The target was a DUF1858 domain-containing protein from Desulfobacterales.

Target sequence: MNSIKQNDITPDMTVLDIIGKYRETEAVFKRYDAAAGECICCNALFETVKEISEKYEIDLQEILRDLHSAISGPG

Starting minibinder sequence: QETEEELIEEIEELFEEMGIDIEEEEEDNLAVFAYRRLRKFLKNNKNPKRRRRTLRKFLKFLRKVKEAMN

A model of the two together, with the target as the first chain:
Amino acid sequence: MNSIKQNDITPDMTVLDIIGKYRETEAVFKRYDAAAGECICCNALFETVKEISEKYEIDLQEILRDLHSAISGPG
Amino acid sequence: QETEEELIEEIEELFEEMGIDIEEEEEDNLAVFAYRRLRKFLKNNKNPKRRRRTLRKFLKFLRKVKEAMN
């Protein structure tokens, strides 16, 4: 059994790239909306995870961990 | 050179060429998902340069989607 679904979310992927590949990740970005003070998926859809981390002062390793956790169960 | 209005018109033409009826489609279609977020972005953001930049990025994305429908 060859699983090709591993840790392939990287800081240079845009919000849209990630949601397009793993729709369940939208919920992760929604959880960060309060910290951001706005809808990330509306205002930063074409920005990278690294860019939104800097813009909204979100811990990069923390959001990457959350995104990875969201995709580790469902295939 | 390209106005926001011209960019929006081109986006609408691409959806028509792709046969996607935005009002009828569900957000399972990624292009519909992204377009609805674009509309919200434009409603909330009034900086003309930022609005045009985002519209151009959306056009680039939508053209890639159309090419993949081949």

Binding was never measured; all structures and outcomes described here are computational predictions.

Under the binder mutations F33D, K57V and F61Y, interaction with the target was predicted to be essentially unaffected. F33, in helix 2, had rested against target L16, I19 and E26, whereas aspartate made no lasting contact. In helix 3, V57 kept target F46 and added T14, while Y61 kept target L16 but lost F46. The binder shifted, and new packing on target I19, L45 and F46 may have offset the losses. The starting sequence remained the working design.

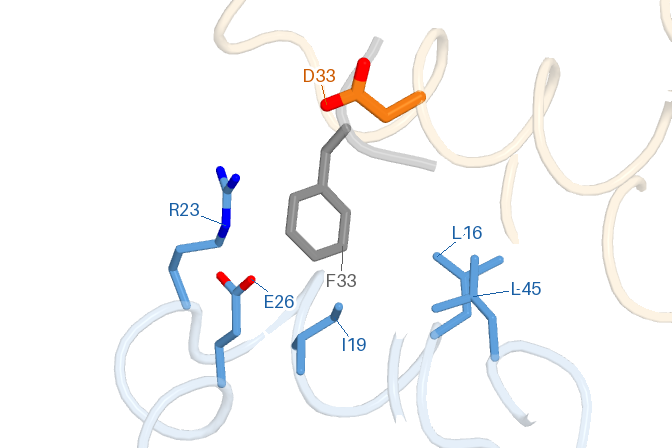
Binder F33D with the old side chain in gray, the new one in orange, and target L16, I19, R23, E26 and L45 in blue. These views use one predicted model apiece and draw its polar contacts as dashes; the text follows the consensus of the predictions, so the two can differ.

The F33L/T54A mutant looked like a large step backward in the prediction. Leucine retained none of the contacts of F33, although A54 settled against target F46, which threonine had only grazed. The binder moved, and its L30 and A34 came off target L16. Since losing the F33 ring had been tolerated in the previous variant, this uncovering of target L16 may have mattered more.

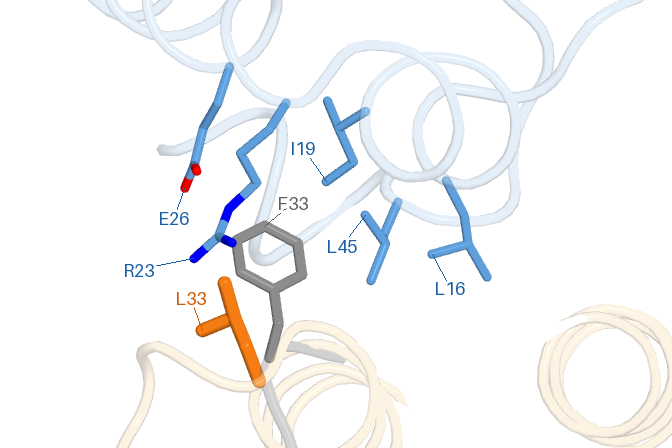
Binder F33L near target L16, I19, R23, E26 and L45.

When E27R, N45A and F61Y were applied to the binder, predicted binding fell sharply. The two loop mutations removed hydrogen bonds, from the E27 backbone to target R23 and from N45 to target N43. Y61 still lay against target L16 and F46, making the loops the likelier cause, though neither was tested alone.

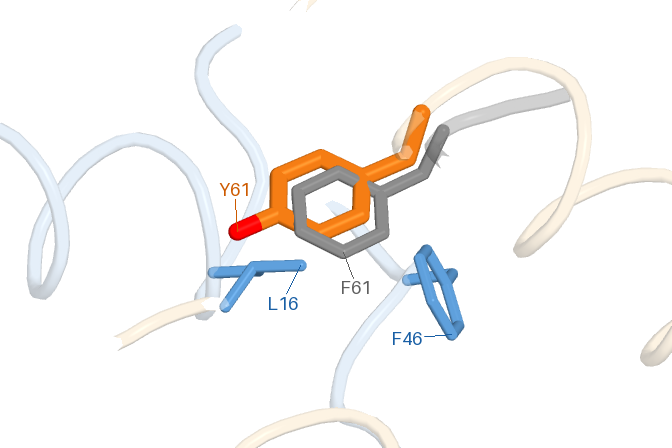
Binder F61Y beside target L16 and F46.

For the A34D variant, binding was expected to be far weaker than that of the working design. The alanine methyl group in helix 2 had sat against target L16; with aspartate, no reliable binding arrangement emerged. Burying a larger, charged group against a leucine was probably too costly.

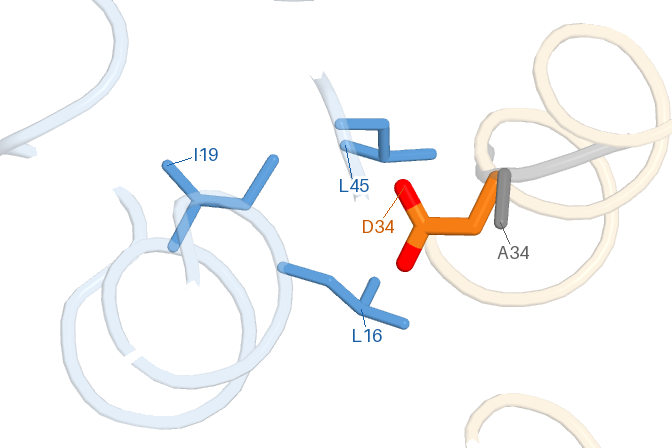
Binder A34D with target L16, I19 and L45.

Variant E27R/R50K, modelled against the target, showed a large loss in affinity. R50 in helix 3 had formed a hydrogen bond to the backbone of target N43 and a salt bridge with target E47, while lying near the like-charged target K55. The variant could not be placed with confidence, so its contacts were unknown. E27R had now appeared in two poor variants, which suggested a cost without isolating it.

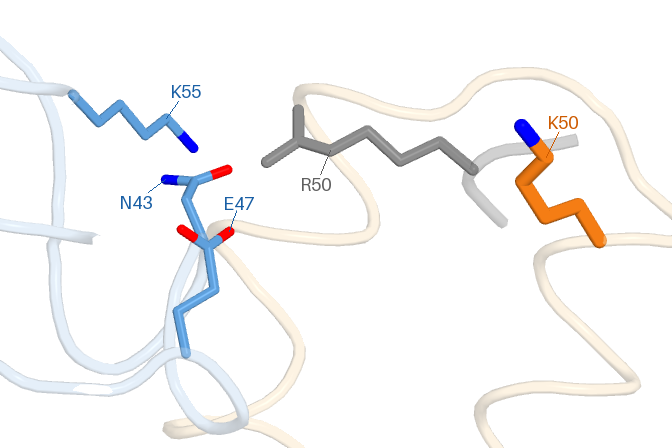
Binder R50K, laid onto the earlier design's pose, with target N43, E47 and K55.

The computed verdict on I8M, K60R and V65Q was improved binding. Neither position 8 in helix 1 nor positions 60 and 65 in helix 3 touched the target consistently, before or after, so the contacts did not explain the gain. All three mutations entered the working design.

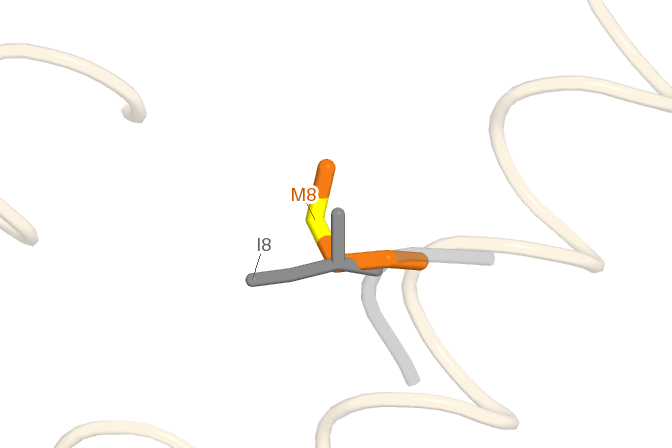
Binder I8M, with no target residue close enough to be drawn.

Under F41N and N45Y, the modelled interaction was strongly disfavoured. F41 in helix 2 had leaned on target N43, whereas asparagine only brushed target F46. Loop position 45 by now lacked a stable contact, and tyrosine supplied none. The binder shifted, its F33 trading target I19 and E26 for L45, possibly because the F41 ring had helped support the earlier arrangement.

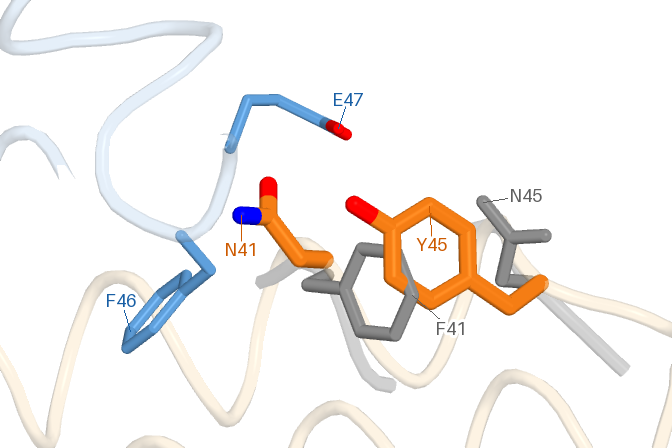
Binder F41N and N45Y with target F46 and E47, the old binder laid onto the new pose.

The E27A/A34S/F58M mutant looked like a step backward in predicted binding. A27 lost the backbone hydrogen bond to target R23, while S34 and M58 stayed on target L16 and F46, respectively, as the binder moved. A hydroxyl beside leucine, or a flexible chain replacing an aromatic ring, may have suited this nonpolar surface less well, but the effects could not be separated.

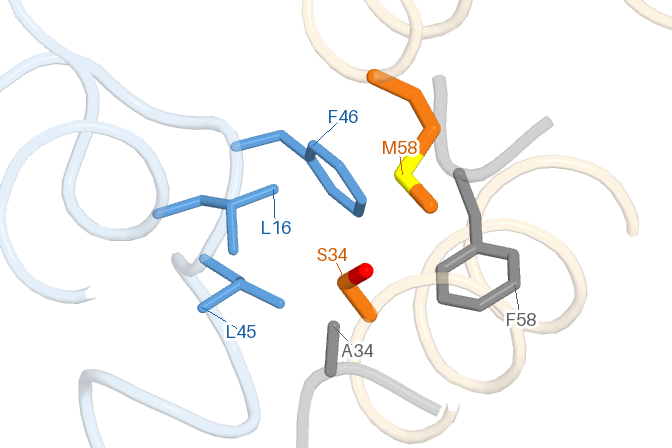
Binder A34S and F58M with target L16, L45 and F46.

With L30F and F61L applied, computed binding went down steeply. In helix 2, F30 kept the contacts of leucine with target L16 and G20 and added I19 and R23; L61 remained on target L16. However, the binder lost the salt bridge from R37 to target E26, along with packing on target C42 and N43. Extra contact at one end of the helix may have come at the expense of the other, though the loss of the F61 ring could also have been responsible.

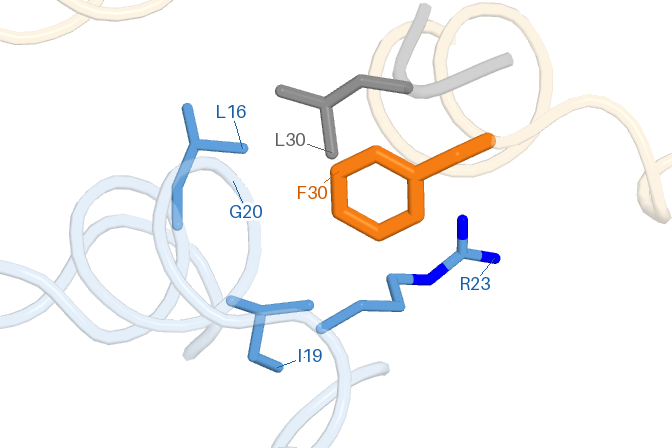
Binder L30F with target L16, I19, G20 and R23.

For the K57R variant, binding was expected to be stronger than that of the working design. Lysine had simply lain against target F46. Arginine touched target T14, donated a hydrogen bond to the backbone of target F46 and formed a salt bridge with target E51. Its guanidinium group can engage several acceptors at once, a plausible source of the gain. The binder also resettled, bringing L30 onto target I19, F33 onto target L45 and R37 onto target F46, while giving up contacts that included the E27 backbone bond to target R23. K57R was carried forward.

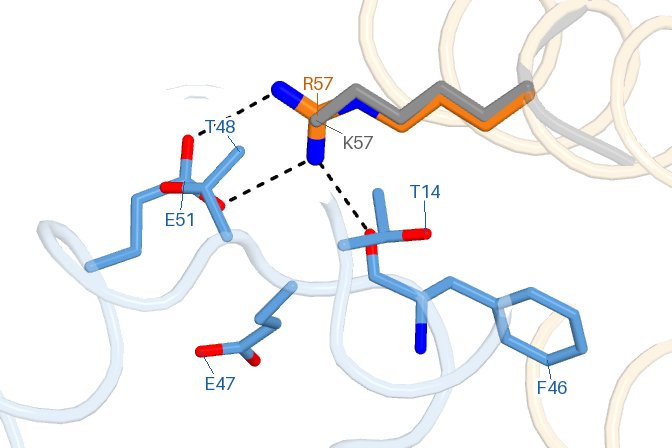
Binder K57R with target T14, F46, E47, T48 and E51, the old binder laid onto the new pose.

Variant A34V/K40S gave a large loss in predicted affinity. Valine reached target L45 as well as L16, while position 40 exchanged a glancing contact with target N43 for one with C42. The binder shifted, taking its L30 off target I19 and its F33 and R37 off target L45. The branched valine may have been too bulky for the space alanine had filled.

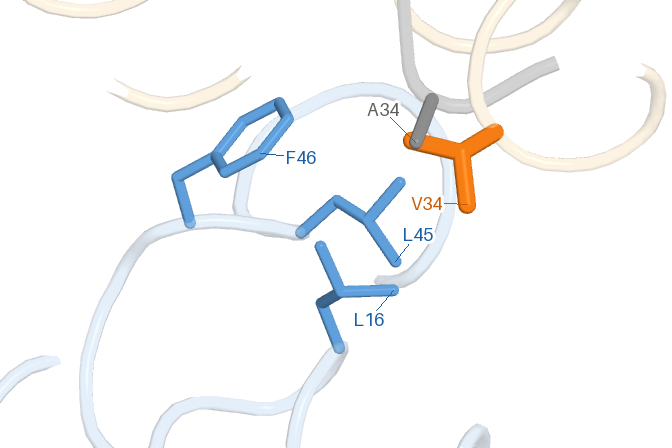
Binder A34V with target L16, L45 and F46.

For A34S, L38H and F61R, the computed verdict was much worsened binding. Binder A34 and F61 had covered target L16, and binder L38 had met target F46. With all three made polar or charged, no dependable complex was obtained, consistent with disruption of a hydrophobic centre.

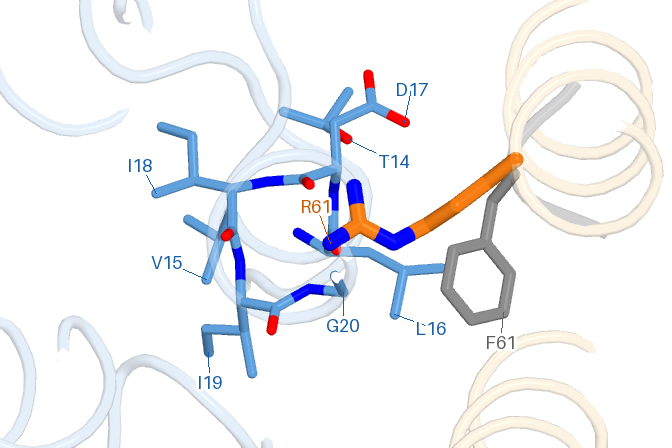
Binder F61R, laid onto the earlier design's pose, with target residues T14 through G20.

Under F15L and N44K, interaction with the target was predicted to be favoured. Position 15 in helix 1 and position 44 in helix 2 made no persistent target contact in either form. An indirect effect on helix packing or overall charge was possible, but the contacts offered no explanation. Both mutations joined the working design.

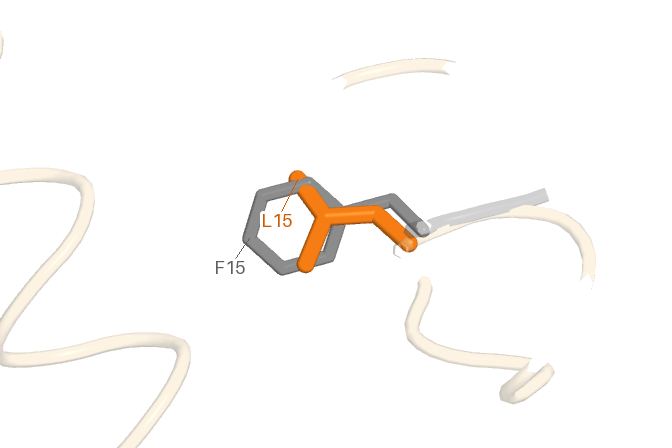
Binder F15L, with no target residue near enough to be shown.

The R57H/R60H mutant looked like a setback in modelled binding. H57 still touched target T14 but lost the bonds to target E51 and the F46 backbone. R60, which by this stage formed a salt bridge with target D17, gave way to a histidine that scarcely reached it. Histidine, shorter and mostly neutral, probably suited these acidic partners poorly, and a new salt bridge from binder R53 to target E51 did not make up the difference.

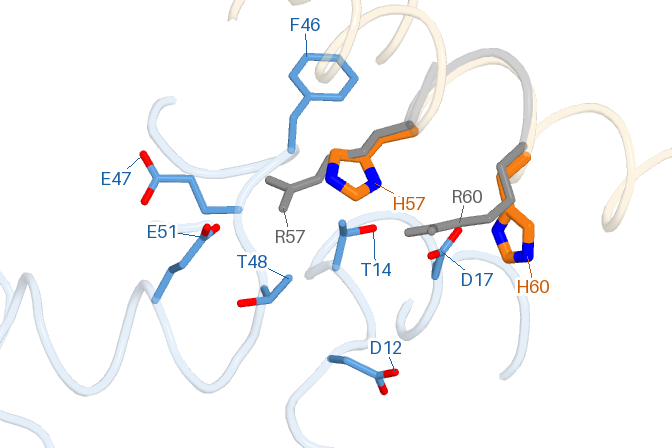
Binder R57H and R60H with target residues including T14, D17, F46 and E51.

When L30Y, R60P and F61Y were introduced, predicted binding dropped markedly. Y30 added target R23 to the existing contacts with L16 and I19, and Y61 added target G20 to L16. P60, however, lost the salt bridge with target D17, and proline may also have strained helix 3. The contribution of the tyrosines was unresolved.

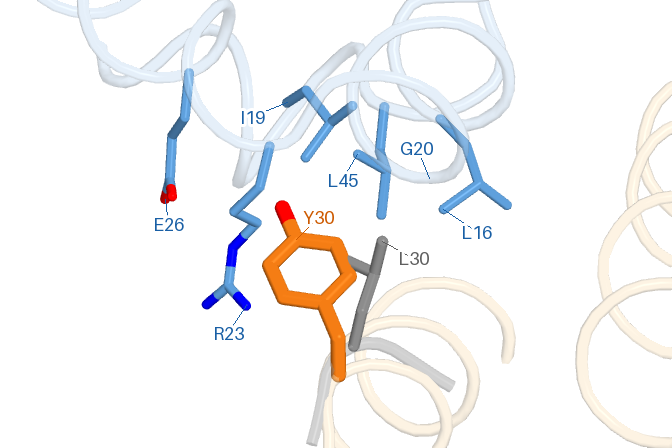
Binder L30Y with target residues including L16, I19, G20 and R23.

For the F61M variant, binding was expected to be far weaker than that of the working design. Methionine still met target L16, but binder Q65 lost a hydrogen bond it had acquired to the backbone of target G20. The rigid ring may have covered target L16 better and held the end of helix 3 in place.

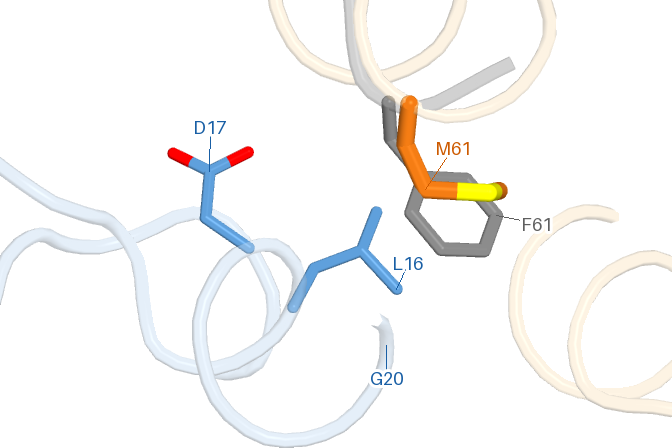
Binder F61M with target L16, D17 and G20.

The best design overall carried I8M, F15L, N44K, K57R, K60R and V65Q. It was predicted to bind far better than the starting sequence, with a confidently modelled interface.

Final sequence: QETEEELMEEIEELLEEMGIDIEEEEEDNLAVFAYRRLRKFLKKNKNPKRRRRTLRRFLRFLRKQKEAMN

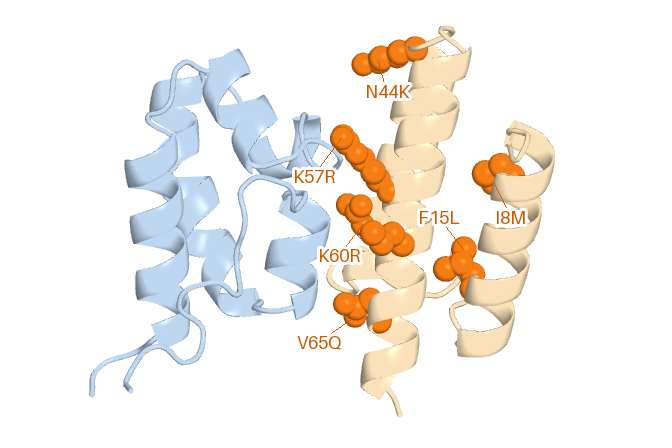
The final complex, with the target in pale blue, the binder in pale orange and the side chains that differ from the start as orange spheres.

Overall, the predictions favoured a binder that covered target L16, I19, L45 and F46 with closely fitted nonpolar groups. Binder L30, A34 and F61 surrounded target L16; binder L38, T54 and F58 met target F46; and binder F33 and R37 lay across target C41, C42 and L45. Single mutations supported an aromatic ring over methionine at position 61 and alanine over aspartate at 34. Around this centre, the predictions favoured long basic side chains facing the target's acids, most clearly arginine at 57, which engaged both target E51 and the F46 backbone. Binder R60 and K64 paired with target D17, and hydrogen bonds joined the binder's D28 backbone to target R23 and its Q65 to the target G20 backbone, although these contributions were not isolated.

The predictions argued against polarity or extra bulk at binder position 34 and against non-aromatic residues at 61. With less certainty, because the mutations came in combination, they also disfavoured aromatic rings at 30, replacement of E27, histidine at 57 and 60, and proline in helix 3.